Recognition of a Halpernia DUF4369 protein by a minibinder

A phenylalanine on a beta strand, with isoleucines and lysines nearby, marks this site on the target, a DUF4369 domain-containing protein from Halpernia. The binder is a 93-residue minibinder. All structures here are computed models, and all outcomes are predictions drawn from them rather than measurements.

Target sequence: MKFLFISLFLVLCSCKTNGDEQARAYIEGKITTSLSTNLVELQLKSENVLISKTTLDPSKNFVLSGPLLGKTFFLVSNQKIKKFTASAILKISKDSLILEFPAGKTYINDLELTLNK

Starting binder: SRYVVMIYALVRDSNNTYHGEMLDEEDGVDPEDYLKDMPKAVLALAEKTVSKYRSEGINPTEITITIRFKDEDADGEDGYLEPIEFRFLIPNQ

Computed backbone of the complex, before any changes:
């Protein structure tokens, strides 16, 4: 008896959650730098809110992910970005510390960054 | 006031991969003097950059050169002049 009500409730919840998949970003990439990796910090920001941060692993690979609060999102580096390579058109900030990701490009697995000395 | 000039390249290649690069940064610049021969200097810089990418096995199809000036004495975004952009379509070789 109560089992049937639980199943119906789960179906209704599934139909109303479609918007949540648009609300996450995933960035995977690698870093070229002469700096010690513990000096490199990368942040994922959305609507000027810190979503996720990481210190660069000794492998020089990184992953940032989390919920988006708006259409675009930003990778923020504590070190100047000298060069980037990506499968999407990215905008670099005036101070060279921030990459802006365009709306709809929420999964990136091929970002390469060269961080300045 | 003196300015810092910053020059960026954004290259799109034949695989639709994008390469962004800071080409130059120079302090103590007067923007008016710097801009006197800008179109010729930008074309030469674009050609040099395309040649560099080709030597690395990359086939550029488009390059955008962006020039920005930052007032050395200002903080924040108010110290930046409007950027100047030059976009070049690169014919197949």
């Amino acid at each position: 008896m109560k089992f049937l009500f639980i199943s119906l409730f789960l179906v209704l919840c599934s139909c109303k959650t479609n918007g949540d998949e648009q609300a996450r970003a995933y960035i995977e990439g690698k870093i070229t730098t002469s700096l010690s990796t513990n000096l490199v910090e990368l942040q994922l920001k959305s609507e000027n809110v810190l979503i996720s941060k990481t210190t660069l692993d000794p492998s020089k690979n990184f992953v940032l992910s989390g919920p988006l609060l708006g259409k675009t999102f930003f990778l923020v580096s504590n070190q100047k970005i000298k060069k980037f390579t990506a499968s999407a058109i990215l905008k670099i900030s005036k101070d060279s510390l921030i990459l802006e990701f365009p709306a709809g490009k929420t999964y990136i697995n091929d970002l390469e960054l060269t961080l300045n000395k | 006031s003196r300015y810092v000039v910053m020059i960026y390249a954004l290259v799109r290649d034949s695989n639709n991969t994008y390469h962004g690069e800071m080409l130059d940064e120079e302090d103590g610049v007067d923007p008016e003097d710097y801009l006197k021969d800008m179109p010729k200097a930008v074309l030469a810089l674009a050609e040099k950059t395309v040649s560099k990418y080709r030597s690395e096995g990359i086939n550029p199809t488009e390059i955008t050169i962006t020039i920005r000036f930052k007032d050395e004495d200002a903080d924040g975004e108010d110290g930046y002049l409007e950027p100047i952009e030059f976009r070049f379509l690169i014919p197949n070789q």

The binder's second strand pairs with the target backbone: Y18 with target A86, G20 with that phenylalanine, F84, and M22 with target K82. Binder L10 rests against target F84 and I89, H19 hydrogen-bonds to target T85, and E25 forms a salt bridge with target K80. Binder Y8, R68 and Y80 meet the target loop around K94. Each step makes replacements in the running best binder, initially this one.

Step 1. If Y8->L with R68->Y is tested, it should come out behind the running best. On the first strand, Y8 lies against target I92 and hydrogen-bonds to target S96 and the K94 backbone. Leucine has no hydroxyl and only grazes I92. Third-strand Y68 keeps arginine's contact with K94. The lost hydrogen bonds may outweigh gains elsewhere, including a salt bridge from binder E56 to target K83.

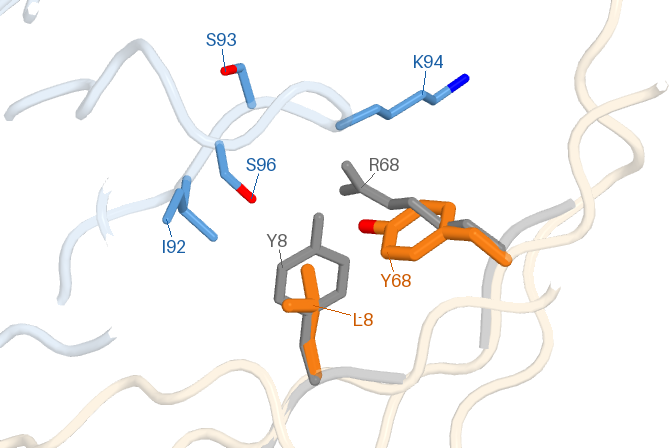
Y8->L and R68->Y near target I92, K94 and S96, with old side chains gray, new ones orange and target residues blue. In every panel, a dashed line is a polar contact in that particular model; only those that persist from model to model count as bonds in the text.

Step 2. I'd call Y18->F with E56->Q neutral for predicted binding. Phenylalanine keeps the backbone bond to target A86 and the packing against A88 and I89, though not S87. Helix position 56 skims target K83 either way. The tyrosine hydroxyl seems dispensable, but the starting design stays.

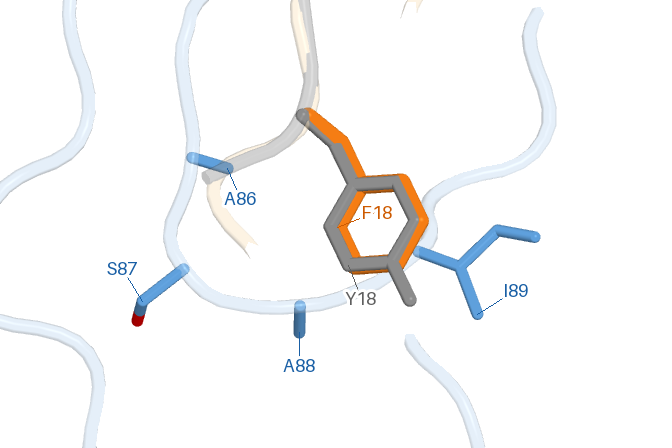
Y18->F beside target A86, S87, A88 and I89.

Step 3. Predicted affinity for Y8->F with E77->Y declines from the running best. F8 touches target I92 and S96 but makes no hydrogen bonds there. Loop residue Y77 settles against target K94, while binder R68 and Y80 leave it, Y80 bonding to target D95. Either the missing hydroxyl or this rearrangement could be responsible.

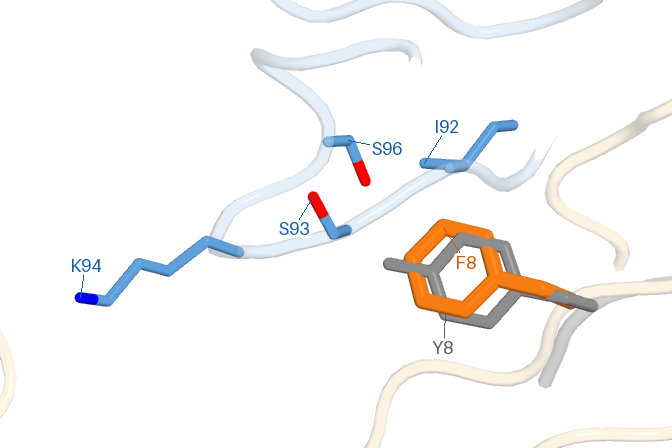
Y8->F beside target I92, K94 and S96.

Step 4. If G20->S with E77->I is tested, it should fall far behind the running best. Beforehand, G20 pairs with target F84 and E77 only brushes target K94; afterward, the binder cannot be placed reliably. A side chain at position 20 may disturb strand pairing, though there are no new contacts to show it.

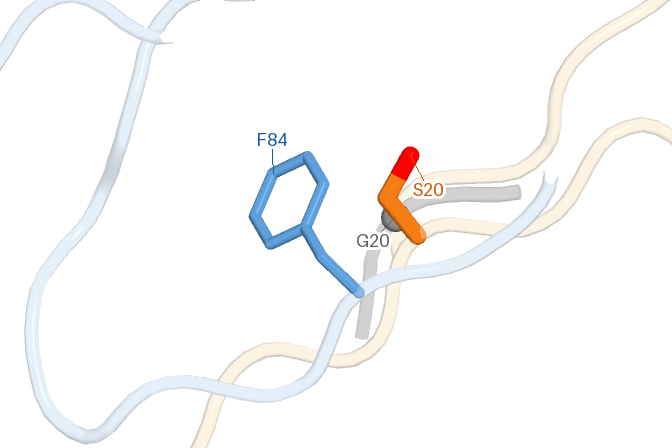
G20->S beside target F84.

Step 5. I'd call E21->R, E25->Y and Y53->L together a heavy loser for predicted binding. No dependable complex emerges. Originally E25 pairs with target K80, E21 grazes target K82 and K83, and helix residue Y53 grazes K83. Removing acids and adding arginine plausibly suits these lysines poorly.

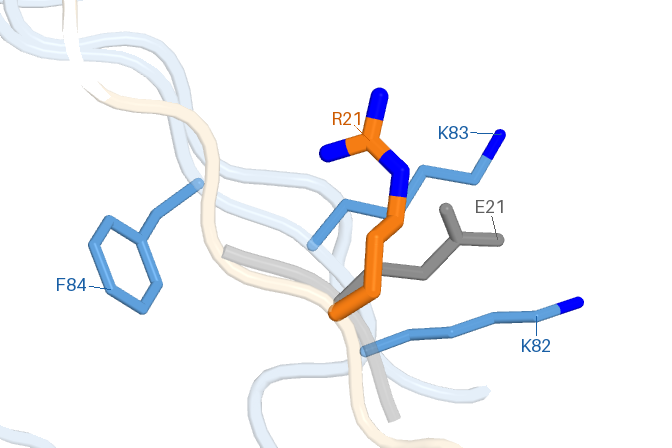
E21->R near target K82, K83 and F84.

Step 6. For G20->Y with Y80->E, modelled affinity drops below the running best. Y20 keeps its backbone bond and lays its ring against target F84 and I92. However, binder L10 loses F84, Y8 loses target I92 and S96, and loop position 80 nearly releases target K94. The ring appears to gain contacts at its neighbours' expense.

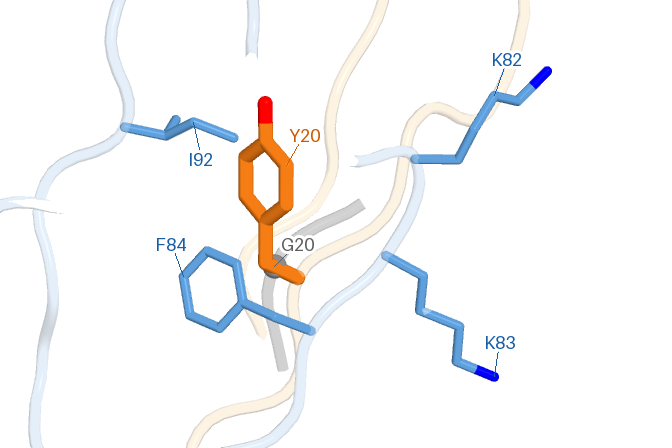
G20->Y among target K82, K83, F84 and I92.

Step 7. If N16->S, G20->A and E25->T are tested together, they should finish far behind the running best. The model finds no trustworthy arrangement. Since N16 only skims target S87, likelier causes are the methyl group added opposite target F84 and the removal of the acid that pairs with target K80.

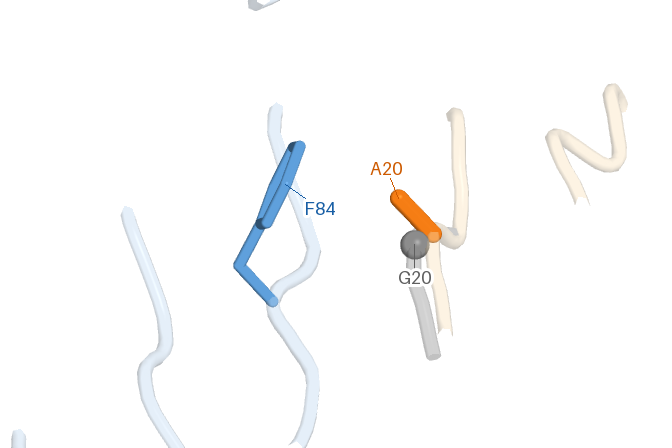
G20->A beside target F84.

Step 8. I'd call Y18->V with E25->H a loser by a wide margin in predicted binding. Valine retains the backbone bond to target A86 and touches F84, A88 and I89, but misses S87. H25 gives up the salt bridge to target K80. Losing the ring, the charge or both may matter, despite a new contact between binder R12 and target I89.

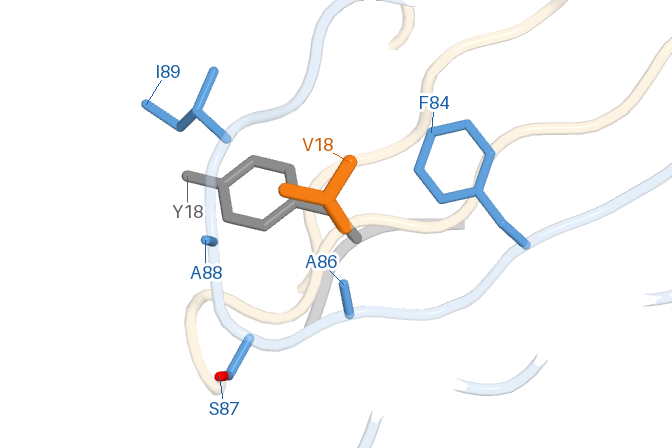
Y18->V near target F84, A86, A88 and I89.

Step 9. Expected affinity with R68->E and Y80->S shows no real departure from the running best. Serine still touches target K94, whereas glutamate hardly reaches it and forms no salt bridge. An acid near a lysine does not guarantee an ion pair, and neither replacement is kept.

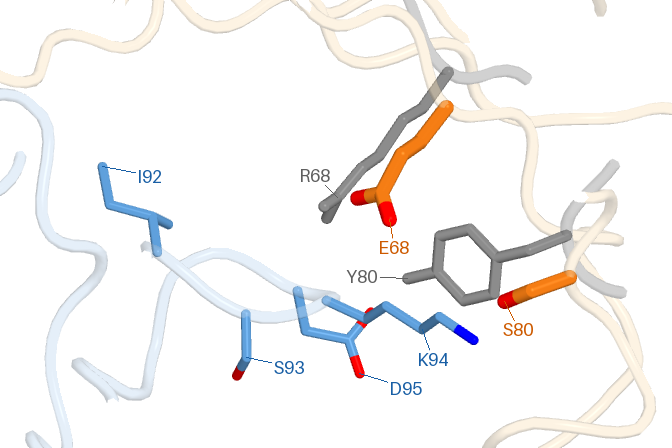
R68->E and Y80->S near target I92, S93, K94 and D95.

Step 10. If M22->E with E47->L is tested, it should come out ahead of the running best. E22 preserves methionine's backbone bond to target K82, lies against that lysine, and adds salt bridges to target K80 and K82. Helix position 47 has no lasting target contact either way. Charge complementarity is the likelier explanation, though it is not isolated. Both replacements carry forward.

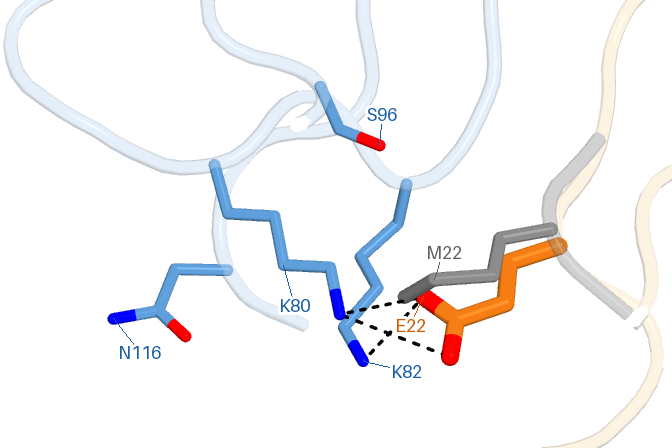
M22->E near target K80, K82, S96 and N116.

Step 11. I'd call Y8->L, Y18->F and G20->A a large loss for predicted binding. Position 8 is now away from the target before and after replacement, and F18 keeps tyrosine's contacts while adding target S87. A20 holds its backbone bond but presses on target F84, which binder L10 loses. As F18 is tolerated in step 2, suspicion falls mainly on alanine.

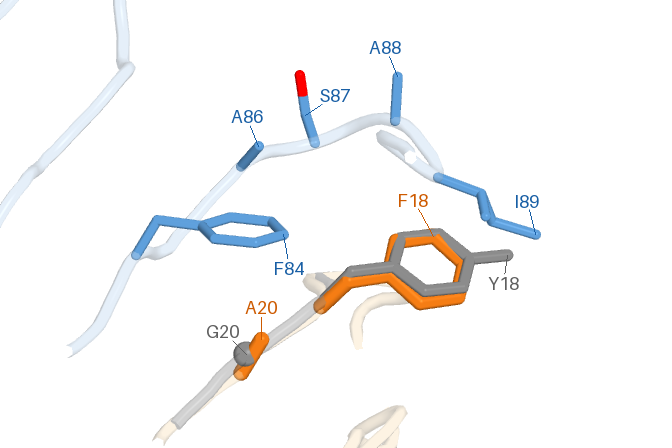
Y18->F and G20->A near target F84, A86, A88 and I89.

Step 12. Computed affinity for G20->Q with E21->Y declines from the running best. Glutamine keeps the backbone pairing and reaches target F84 and I89, and binder L10 again loses F84. Y21 rests against target K83 as glutamate did, but without a negative charge. Binder K52 now sits close to K83, and binder E25 loses its salt bridge, so crowding and repulsion may both contribute.

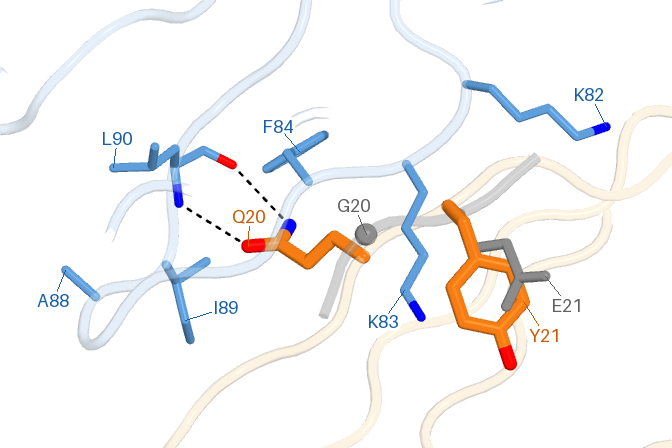
G20->Q and E21->Y near target K82, K83, F84 and I89.

Step 13. If Y8->L, V11->I and R68->Y are tested together, they should move ahead of the running best. L8 reaches target I92, Y68 maintains contact with target K94, and first-strand position 11 stays off the interface. Binder M6, Y18 and H19 gain packing, although the salt bridges to target K80 disappear. Unlike in step 1, Y8 has no steady target bonds to lose, which may explain the reversal, as may I11. All three carry forward.

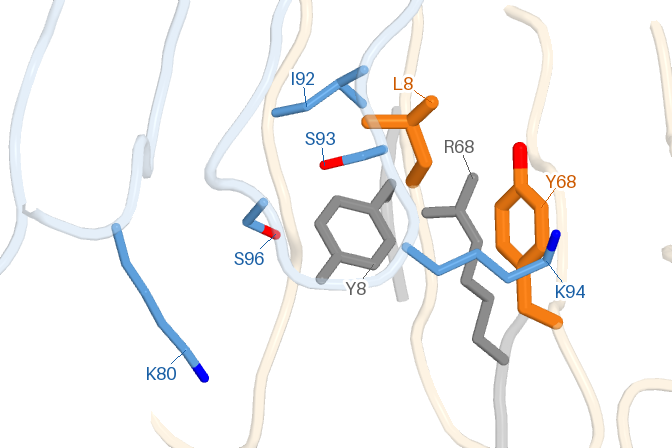
Y8->L and R68->Y near target K80, I92, K94 and S96.

Step 14. I'd call Y18->T with E56->L a severe loser for modelled binding. Threonine keeps the backbone bond to target A86 but none of the ring's packing on S87, A88 and I89. L56 loses a faint contact with target K83. The uncovered target loop seems the larger cost, and a restored salt bridge from E22 to target K80 does not compensate.

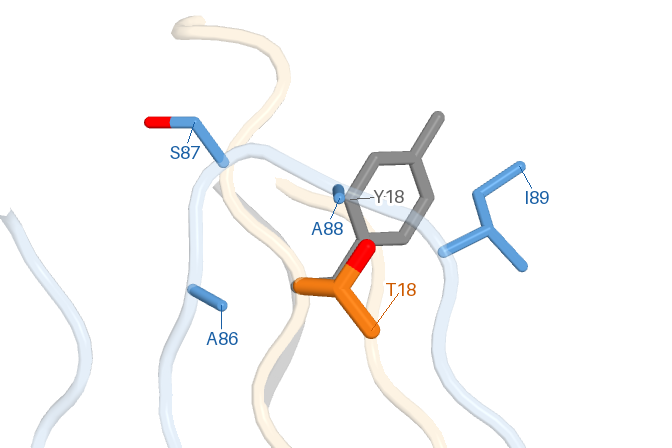
Y18->T beside target A86, S87, A88 and I89.

Step 15. With M6->S, Y18->W and G20->R, predicted affinity falls steeply from the running best. The original residues meet target K94, the A86 to I89 stretch and F84, respectively; the variant has no reliable placement. Arginine at position 20 is a plausible culprit, so tryptophan cannot be judged separately.

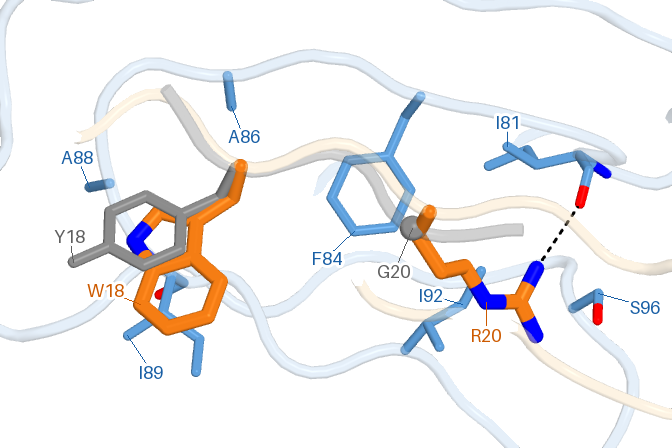
Y18->W and G20->R near target F84, A88, I89 and I92.

Step 16. If Y18->N with E21->A is tested, it should trail the running best by far. Asparagine hydrogen-bonds to the backbone of target A86, S87 and A88, yet packs only against I89. Alanine largely withdraws from target K82 and K83. The new polar bonds apparently cannot make up for losing the ring and the acid together.

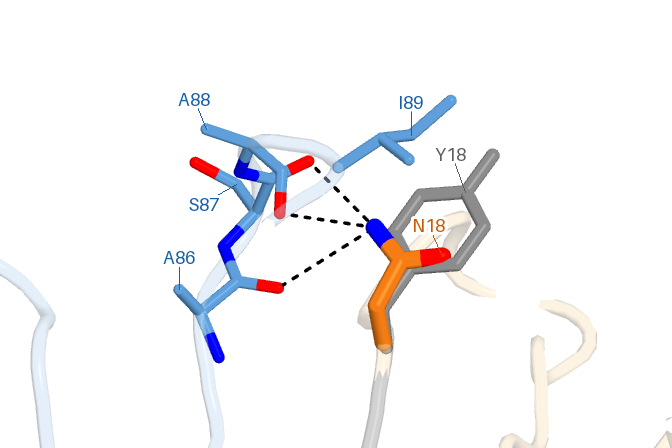
Y18->N beside target A86, S87, A88 and I89.

Step 17. I'd call M38->D with K48->R a winner for predicted binding. Neither loop position 38 nor helix position 48 touches the target consistently, before or after. Elsewhere, binder M6 leaves target K94 and E21 leaves target K82. The contacts do not explain the gain. Both replacements carry forward.

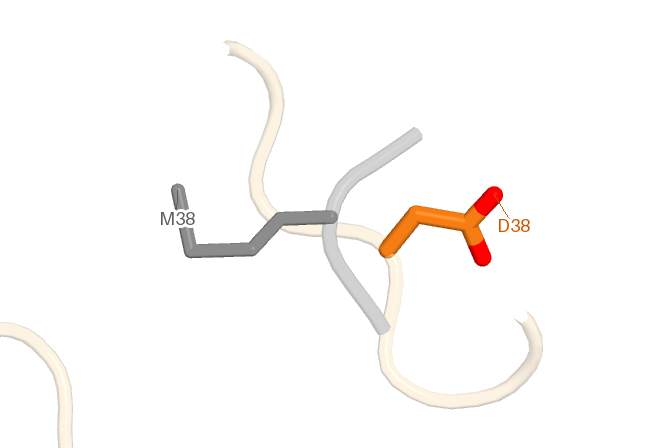
M38->D, with no target residue close enough to be drawn.

Step 18. Expected affinity for G20->I with Y68->W declines sharply from the running best. Isoleucine touches target F84 but loses the backbone bond to it, and binder Y53 and E56 let go of target K83. W68 lies against target K94 as tyrosine did. The branched side chain at position 20 probably disrupts the paired strands.

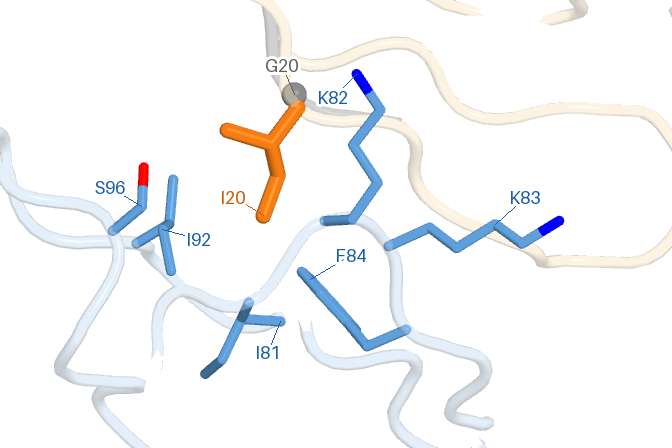
G20->I near target K82, K83, F84 and I92, with the old binder laid onto the new pose.

Step 19. If Y18->F, E22->D and Y80->V are tested together, they should come out level with the running best. F18 reproduces tyrosine's contacts, and D22 keeps glutamate's hydrogen bonds to target K82 and S96. V80 loosens from target K94 while binder M6 regains it. The conservative replacements appear to preserve the useful chemistry, but none of the three is kept.

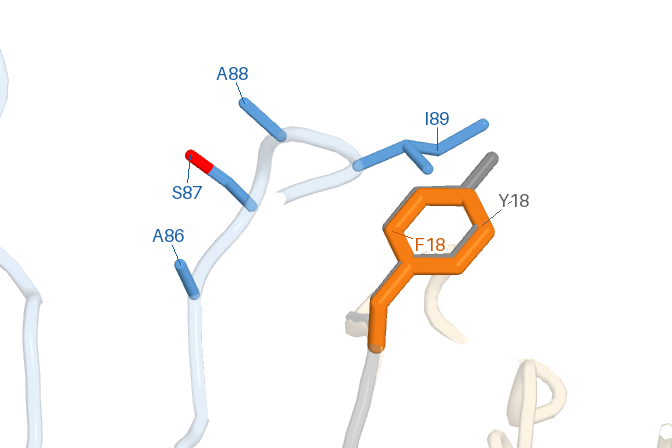
Y18->F beside target A86, S87, A88 and I89.

The overall best is the design from step 17, predicted to bind far better than the start. It carries Y8->L, V11->I, M22->E, M38->D, E47->L, K48->R and R68->Y, and its interface is modelled with confidence.

Final binder: SRYVVMILALIRDSNNTYHGEELDEEDGVDPEDYLKDDPKAVLALALRTVSKYRSEGINPTEITITIYFKDEDADGEDGYLEPIEFRFLIPNQ

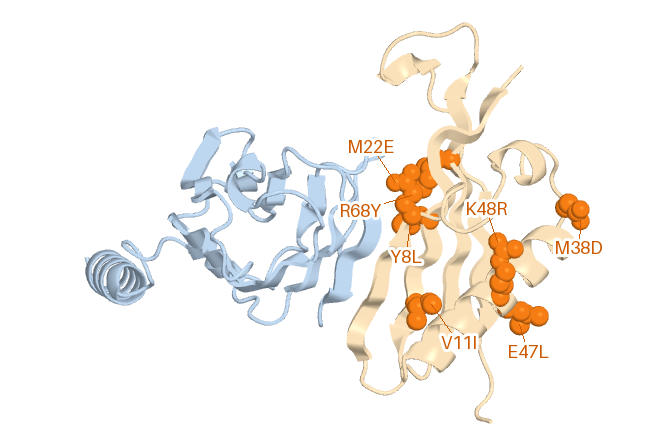
The whole final complex, with the target pale blue, the binder pale orange and side chains that differ from the start as orange spheres.

The predictions favor a binder strand that pairs through positions 18, 20 and 22 with target A86, F84 and K82, while H19 bonds to target T85. At position 18 they favor tyrosine or phenylalanine covering target A88 and I89. At position 20 they favor glycine: every design with a side chain there fares worse, although each also carries other replacements.

Toward the target's lysine-rich stretch, the predictions favor acids. Glutamate or aspartate serves at position 22, though in the final model E22 makes hydrogen bonds and the salt bridges to target K82 come from binder D24 and D27. Binder E21, Y53 and E56 surround target K83. Positions 68 and 80, beside target K94, seem more permissive, and the choice of tyrosine or leucine at position 8 appears to depend on the rest of the design. On these predictions, the things to avoid are a side chain at 20, a small residue in place of the ring at 18, and the removal of acids at 21 and 25.